# A nanobody against the helices and strand of an aldehyde dehydrogenase

A glutamate projects from a helix of the target, ringed by serines and a lysine from the binder. Beside it lie a hydrophobic helical surface and a β-strand whose backbone is available for pairing. The target is an aldehyde dehydrogenase from Actinomycetes, possibly just one domain of it, and the binder is a nanobody. Every structure and binding outcome here is computed; none has been measured.

Target sequence: MLMADHIVETTVPVTGVETEQDVVKCLQSLYDEFARLGLGQATFEITDEHTVLYIKHKDSIEPDLEAVDHALRAAGDYSIANT

Starting nanobody: QVQLQESGGGLVQAGGSLRLSCTTSGLNLSNFVMSWFRQAPGEEREFVGAISSEDGSTDYADSVKGRFTISRDNAKNTFYLQMNSLKTEDTAVYYCAAVGKRGGRLEFPFYYWGQGTQVTVSS

Backbone model:
């Protein structure tokens, strides 16, 4: 079997995203960035304790987390968690 | 095929009311969070409000709270934006959007948009 790009998932903790409505705002902003950059799928999961952004992408591509953080901040009081 | 179609836009005087409709087809409504956005000339697209896929709870931008109400008619697969006490700053193209939900996660690319309906509020 020939080796091809594997799809991997990068886990990004986020701050300020607490409701489905917060996710909608964030996805709008990320959509424009992801479409232009050719990145794959973005998914948010909201738990009682925190919210996580999952980014699916080819393992040959490193997600530009500065661009992701910028898109979150542009959508509202949202950001990548500080560490 | 998923389709969203907004209707009900038009010209209205400040202080007036208008109801927008978003008719959906091709959606399993339990799998989508429905929302309204707007974009005024020369501005970025702005969140207006959303309705939860699960319990029908709503959330609104601060600029429209108390004046705008989102509702739905399950029999017609239609979502509404009731806009009261309209101001000239509410002038914009209004968009209906749907975000897909799978396994407790809200996912792109299950993110769909309508084509927009123009609302113009004159003083």
């Amino acid at each position: 079997m020939l080796m091809a790009d594997h799809i991997v998932e990068t886990t990004v903790p986020v701050t300020g995203v607490e409701t489905e409505q917060d996710v909608v705002k964030c996805l709008q902003s990320l959509y424009d960035e992801f479409a232009r950059l050719g990145l794959g799928q973005a998914t948010f999961e909201i738990t009682d304790e925190h919210t996580v952004l999952y980014i699916k992408h080819k393992d040959s591509i490193e997600p530009d987390l500065e661009a992701v953080d910028h898109a979150l901040r542009a959508a509202g009081d949202y950001s990548i968690a500080n560490t | 095929q998923v389709q969203l179609q907004e209707s009900g836009g038009g010209l209205v005087q400040a202080g007036g009311s208008l109801r927008l409709s978003c008719t959906t087809s091709g959606l399993n409504l339990s799998n989508f969070v429905m929302s309204w956005f707007r974009q005024a000339p020369g501005e970025e697209r702005e969140f207006v409000g959303a309705i939860s896929s699960e319990d029908g709870s709503t959330d609104y931008a601060d600029s429209v709270k108390g004046r705008f109400t989102i509702s739905r008619d399950n029999a017609k697969n239609t979502f509404y934006l009731q806009m009261n006490s309209l101001k000239t700053e509410d002038t914009a193209v209004y968009y209906c959007a749907a975000v897909g939900k799978r396994g407790g996660r809200l996912e792109f690319p299950f993110y769909y948009w309508g084509q927009g309906t123009q609302v113009t509020v004159s003083s």

Residues are numbered sequentially along each chain, without an antibody numbering scheme. The glutamate is target E20, held by binder S52 and S53 in CDR2 and K101 in CDR3. Further along CDR3, binder L106 and F108 pair their backbones with target F44 and A42. Binder V33, F37 and V99 cover target V24.

Each trial makes several replacements in the parent sequence, the best design so far.

## CDR3 and the helical surface

Trial 1. G104->N/F108->L/P109->A/Y111->M is expected to strengthen the complex greatly. Binder G104 only grazed target F44, whereas N104 hydrogen-bonds to the backbone of target I46 through both its main chain and its side chain. L108 keeps the pairing with target A42 and the contact with Y31, and also reaches L27 and F34, although a hydrogen bond to Q41 goes. A109 draws back from target Q41, and M111 retains L27 and Q28 but leaves Y31.

Longer strand pairing and a better hydrophobic fit are plausible causes, though their shares cannot be separated. This variant becomes the parent sequence.

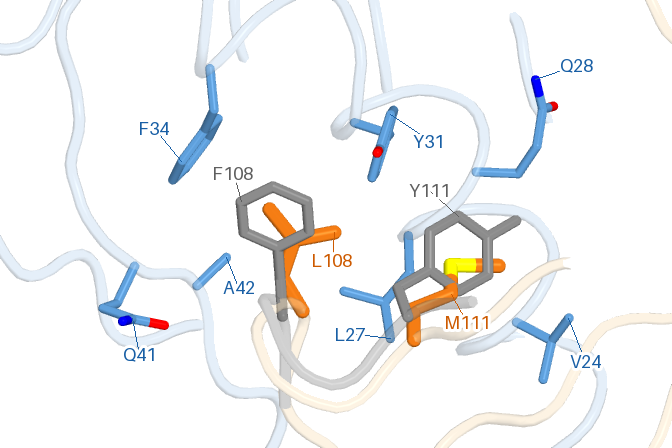
F108->L and Y111->M beside target L27, Q28, Y31 and F34, with old side chains gray, new ones orange and target residues blue. Dashes in these pictures mark polar contacts in a single prediction; the discussion ignores those that don't recur across predictions.

Trial 2. For binding to the target, E54->F/V99->I is predicted to be detrimental. Binder E54 placed a negative charge near target E20; phenylalanine removes it but makes little contact. I99 meets target V24 and L27, just as valine did. The contacts do not explain the decline, and the parent sequence stays.

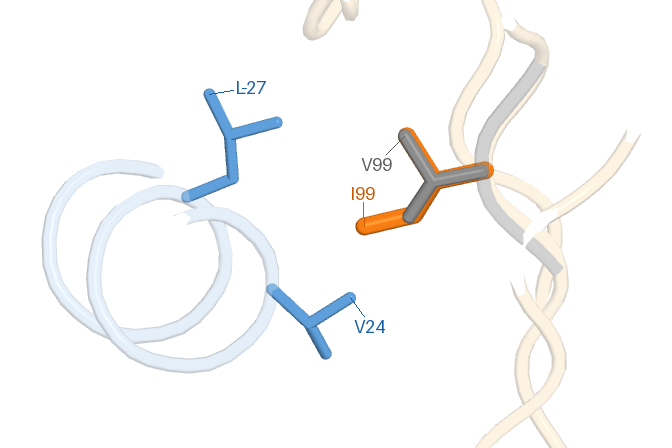
V99->I beside target V24 and L27.

Trial 3. E54->R/K101->R/N104->G/M111->G: a worse binder, by prediction. Binder R101 keeps the salt bridge to target E20 but lacks the lysine's close packing, and R54 hardly reaches E20 despite its opposite charge. G104 gives up the hydrogen bonds to target I46, while G111 leaves L27 and Q28. The glycines remove contacts and probably loosen the loop. The variant is set aside.

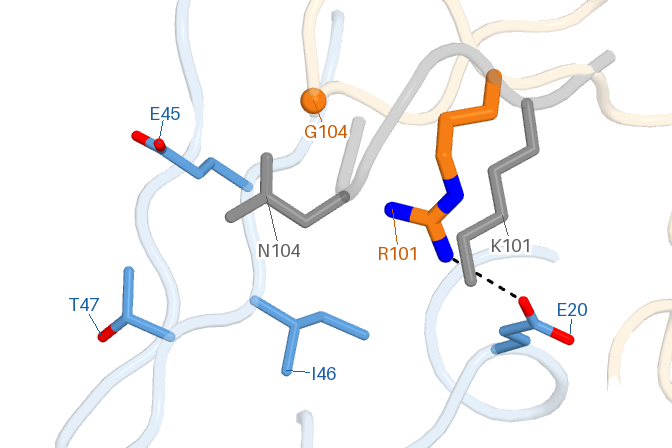
N104->G and K101->R with target E20, E45, I46 and T47.

## CDR2 and the strand edge

Trial 4. The modelled interaction made by the A50->W/S53->T variant loses strength against the parent sequence. Binder A50 rested against target Q21; tryptophan hydrogen-bonds to it and also touches E20. However, T53 lacks the serine's hydrogen bonds to E20, and the unchanged S52 and S57 lose theirs to E20 and Q21. Added bulk seems to disturb a network of small polar side chains. Neither replacement is kept.

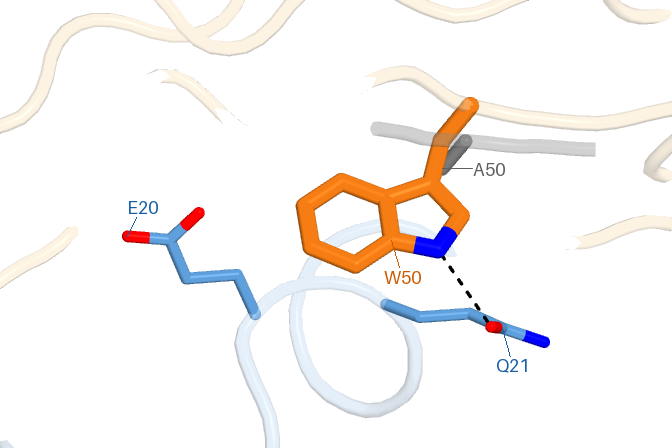
A50->W beside target E20 and Q21.

Trial 5. With S57->N/L106->K/E107->I/A109->S in place, the binder appears in the model to underperform the parent sequence. CDR3 slides along the target strand: K106 pairs with I46 instead of F44, I107 moves from T43 to E45, and L108 takes over F44 and V23. Binder S109 gains hydrogen bonds around target Q41 to T43, but N104 loses its bonds to I46. In CDR2, N57 keeps only the backbone bond to target Q21.

The slide may reflect the cost of putting lysine where leucine met the hydrophobic V23. The parent sequence is retained.

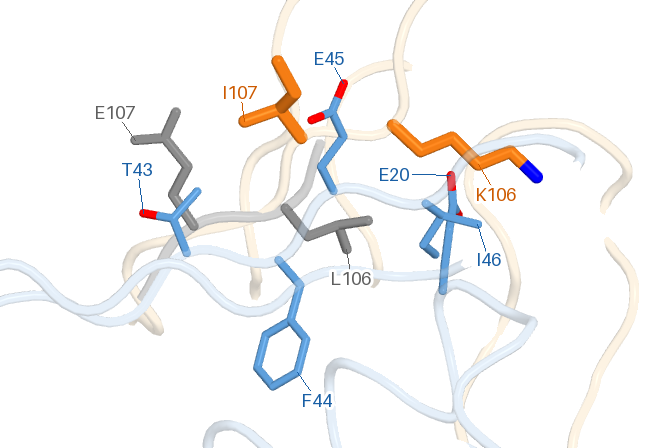
L106->K and E107->I near target T43, F44, E45 and I46, with the old binder laid onto the new pose.

Trial 6. S52->Y/S53->V/S57->G/R105->D is expected to weaken the complex greatly. No reliable arrangement of the complex emerges, so only the old contacts can guide us. The binder's serines hydrogen-bonded to target E20 and Q21, and R105 formed a salt bridge with E45. Aspartate would face that glutamate with a like charge, and the serine hydroxyls are gone. Nothing is carried forward.

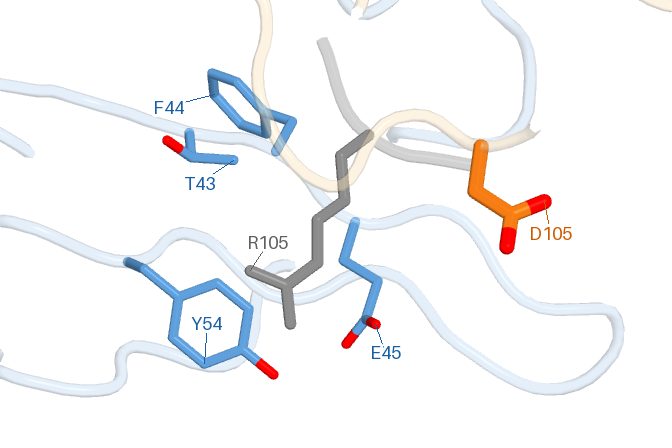
R105->D near target T43, E45 and Y54, with the variant laid onto the earlier design's pose.

Trial 7. For predicted binding, S57->R/R105->H is strongly detrimental. Binder R57 keeps the backbone hydrogen bond to target Q21 but loses the one made by the serine side chain. H105 still lies against target T43 and E45, without the salt bridge; histidine is shorter than arginine and mostly uncharged at neutral pH. Either loss could matter, and the parent sequence stands.

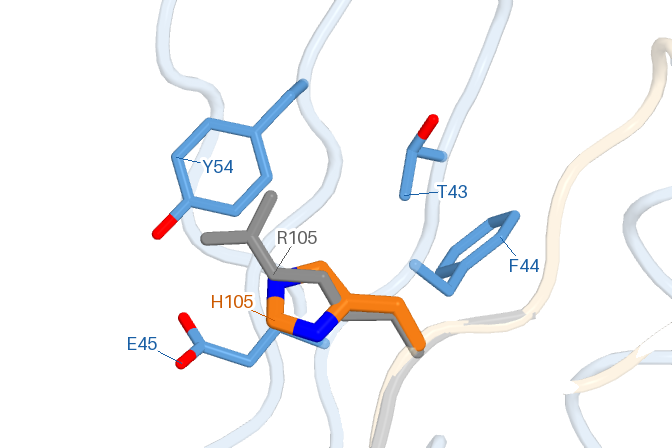
R105->H beside target T43, F44, E45 and Y54.

Trial 8. E54->S/F110->D: a better binder, according to the prediction. Serine removes the negative charge near target E20 and makes little contact itself. Binder position 110 has no consistent target contact as either phenylalanine or aspartate. Elsewhere, the backbone of binder L108 gains a hydrogen bond to target Q41.

Relief of repulsion is a reasonable guess, but phenylalanine and arginine also removed that charge, in variants that fared worse. Their size or accompanying replacements may have hidden a benefit, or D110 may act indirectly. This variant becomes the parent sequence.

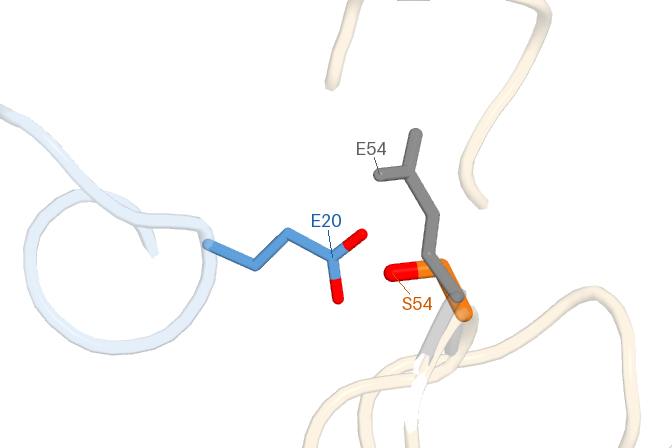
E54->S beside target E20.

## The groove between helix and strand

Trial 9. The computed interaction made by the S53->Q/S54->G/N104->V/L108->D variant is far weaker than that of the parent sequence. Binder D108 still pairs with target A42 but abandons L27, Y31 and F34, a hydrophobic group ill suited to a carboxylate. V104 preserves the backbone pairing with target I46 without asparagine's side-chain bond. Q53 loses the hydrogen bonds to target E20, and G54 makes no lasting contact. Strand pairing alone is apparently insufficient, and the variant is dropped.

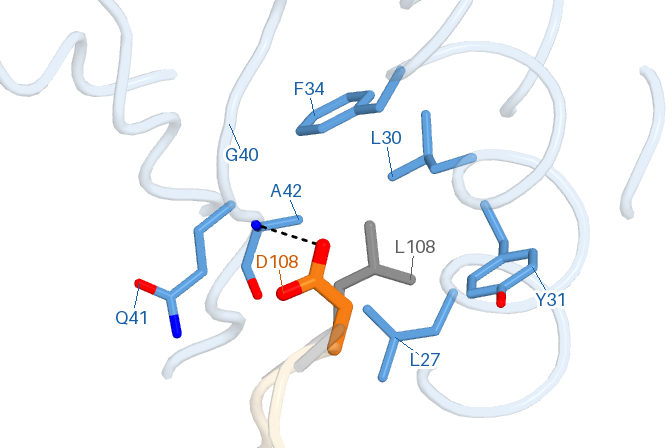
L108->D among target L27, Y31, F34 and A42.

Trial 10. With S54->M/N104->M/L106->H/E107->V in place, the binder is predicted to fall far short of the parent sequence. M54 gains contact with target E20, but M104 leaves I46, and H106 loses both V23 and the pairing with F44. V107 shifts from target Q41 and T43 to E45, while L108 leaves L27 for V23 and F44. As in trial 5, a polar residue at binder position 106 accompanies a slipped loop. The parent sequence remains.

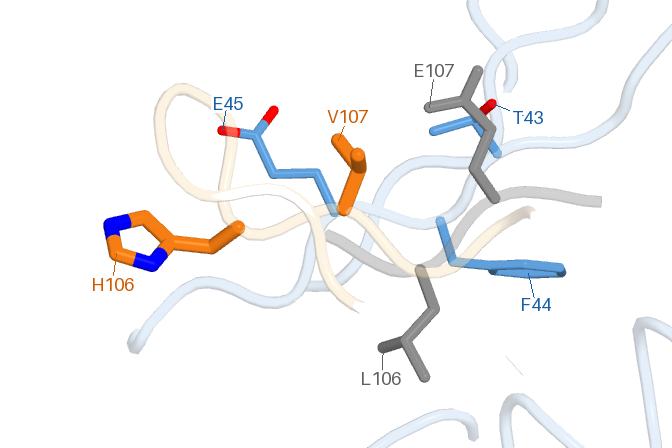
L106->H and E107->V near target T43, F44 and E45, with the old binder laid onto the new pose.

Trial 11. S53->N/S54->D/D59->T/L108->P is expected to weaken the complex severely. The binder cannot be placed with confidence, so the reasons are conjecture. Proline lacks the backbone NH that L108 can offer to target A42. D54 restores a negative charge near target E20, N53 replaces a serine bonded to it, and T59 cannot reproduce the aspartate's salt bridge with target K25. None is kept.

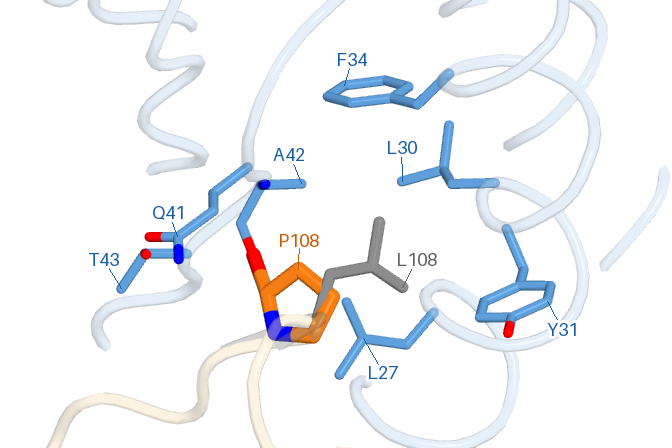
L108->P with target L27, Y31, F34 and A42.

Trial 12. For binding to the target, S57->R/L108->F is computed to be highly detrimental. Binder R57 again lacks the side-chain bond to target Q21. F108 preserves the backbone bonds and the contacts with target L27 and Y31, but does not reach F34, and binder W113 loses Y31. This agrees with a preference for leucine, although R57, shared with trial 7, could account for the decline. The parent sequence is unchanged.

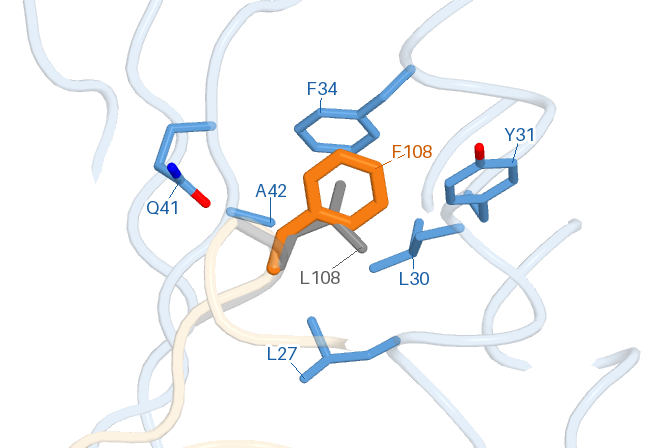
L108->F among target L27, Y31, F34 and A42.

Trial 13. V33->S/R105->K/L108->W/M111->I: a much worse binder in the prediction. No dependable model of the complex results. Binder V33 covered target E20 and V24, and serine offers less hydrophobic surface. Tryptophan may be too large for the site of L108. K105 keeps the charge that faced target E45, and I111 stays hydrophobic where methionine met L27 and Q28, but both alter the shape. The cause is unresolved, and the variant is discarded.

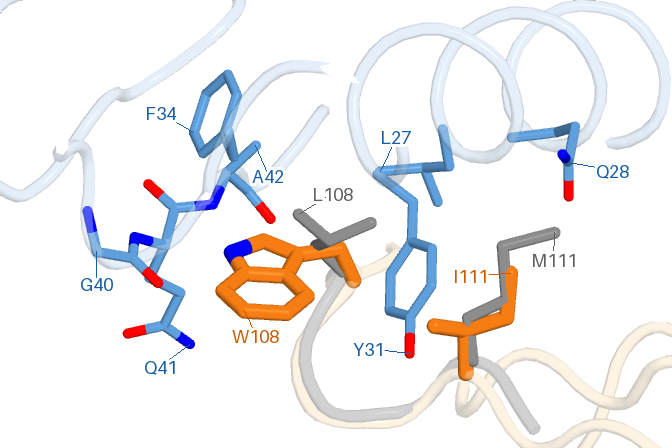
L108->W and M111->I with target L27, Q28, Y31 and F34.

Trial 14. The predicted interaction made by the A50->S/L106->A variant loses much of the parent sequence's strength. Binder A106 still pairs with target F44 but no longer reaches V23. S50 gains hydrogen bonds to target Q21, while S57 loses its side-chain bond and D59 its packing there. The new polar contacts seem to displace old ones, and alanine probably leaves a gap. Neither replacement goes forward.

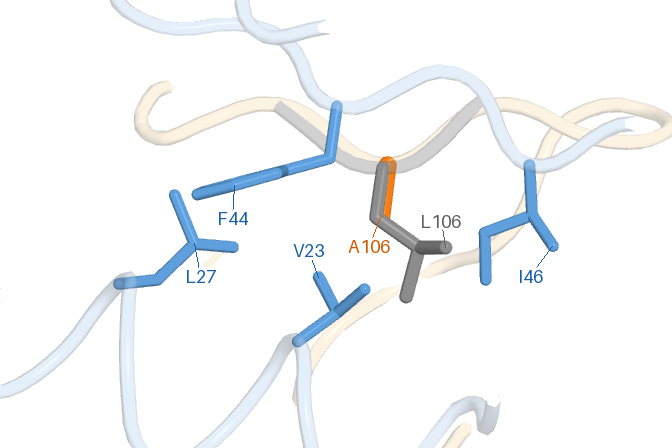
L106->A with target V23, L27, F44 and I46.

Trial 15. With S52->N/T58->N/L106->F/E107->L in place, the modelled binder appears to underperform the parent sequence by a wide margin. F106 keeps target V23 and F44 and adds E20 and I46, while L107 keeps T43 but leaves Q41. In CDR2, N52 loses the hydrogen bond to target E20, N58 loses a faint contact with Q21, and S57 no longer bonds to Q21. The CDR2 losses may outweigh the extra packing. The parent sequence is kept.

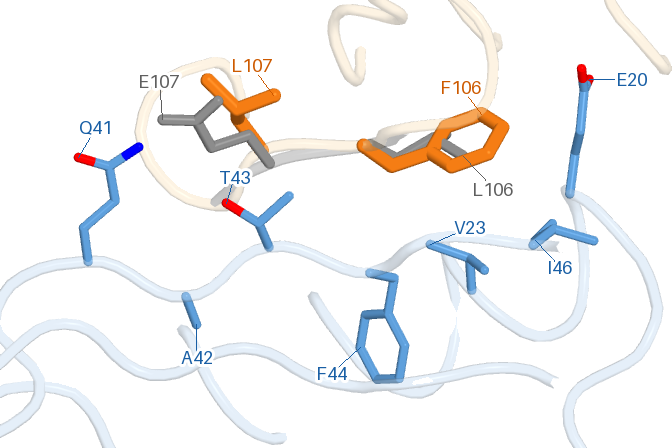
L106->F and E107->L with target E20, V23, T43, F44 and I46.

Trial 16. S52->T/S57->I/L108->A/A109->V is expected to weaken the complex markedly. Binder T52 touches target E20 without hydrogen-bonding, and I57 keeps only the backbone bond to Q21. A108 pairs with target A42 but is too short for L27, Y31 and F34. V109 trades a backbone hydrogen bond to target Q41 for packing. Polar and hydrophobic contacts are lost together, and the variant is not adopted.

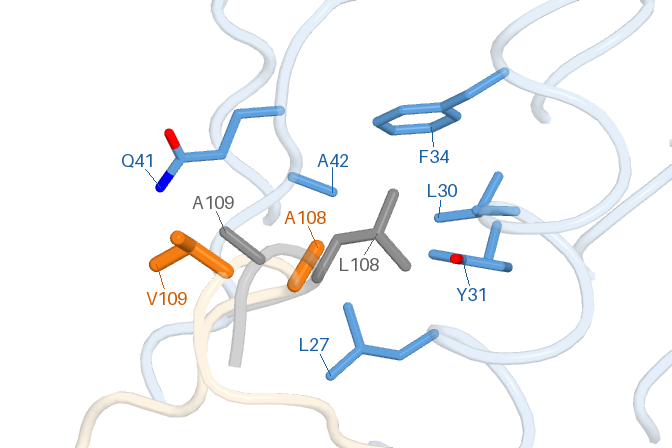
L108->A and A109->V with target L27, Y31, F34, Q41 and A42.

## The assembled interface

The best design is the variant from trial 8, which carries E54->S/G104->N/F108->L/P109->A/F110->D/Y111->M. It is predicted to bind far better than the starting nanobody, and its interface is modelled with confidence.

Final nanobody: QVQLQESGGGLVQAGGSLRLSCTTSGLNLSNFVMSWFRQAPGEEREFVGAISSSDGSTDYADSVKGRFTISRDNAKNTFYLQMNSLKTEDTAVYYCAAVGKRGNRLELADMYWGQGTQVTVSS

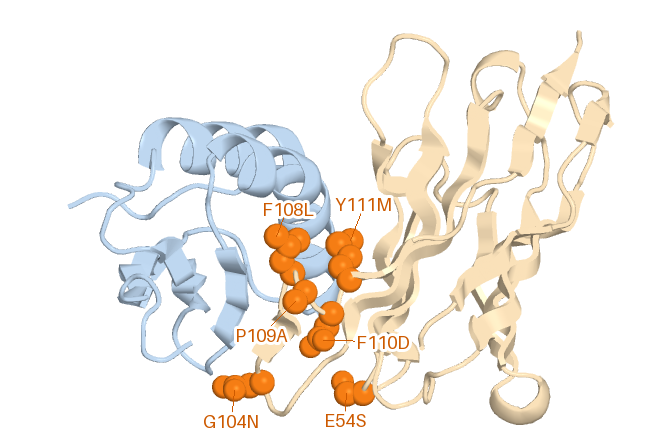
The whole final complex, with the target pale blue, the binder pale orange and side chains that differ from the start shown as orange spheres.

## What the target asks of a binder

Since no replacement is tested alone, preferences at single positions are inferences. Along the strand, the predictions favor a CDR3 that pairs binder positions 104, 106 and 108 with target I46, F44 and A42. Asparagine at 104 adds a side-chain hydrogen bond, and arginine at 105 complements target E45.

Against the helix, they favor medium-sized hydrophobic side chains: L106 at target V23, L108 among L27, Y31 and F34, M111 at L27 and Q28, and V33 and V99 over V24. Around target E20 and Q21, they favor serines at binder positions 52, 53 and 57, alanine at 50 and lysine at 101. A small neutral residue at 54 may also help.

The predictions disfavor bulk in this CDR2 network, negative charge facing target E20 or E45, polar residues at binder position 106, and charge, proline or aromatic rings at 108. Shrinking either leucine to alanine is also disfavored, even though the backbone pairing survives.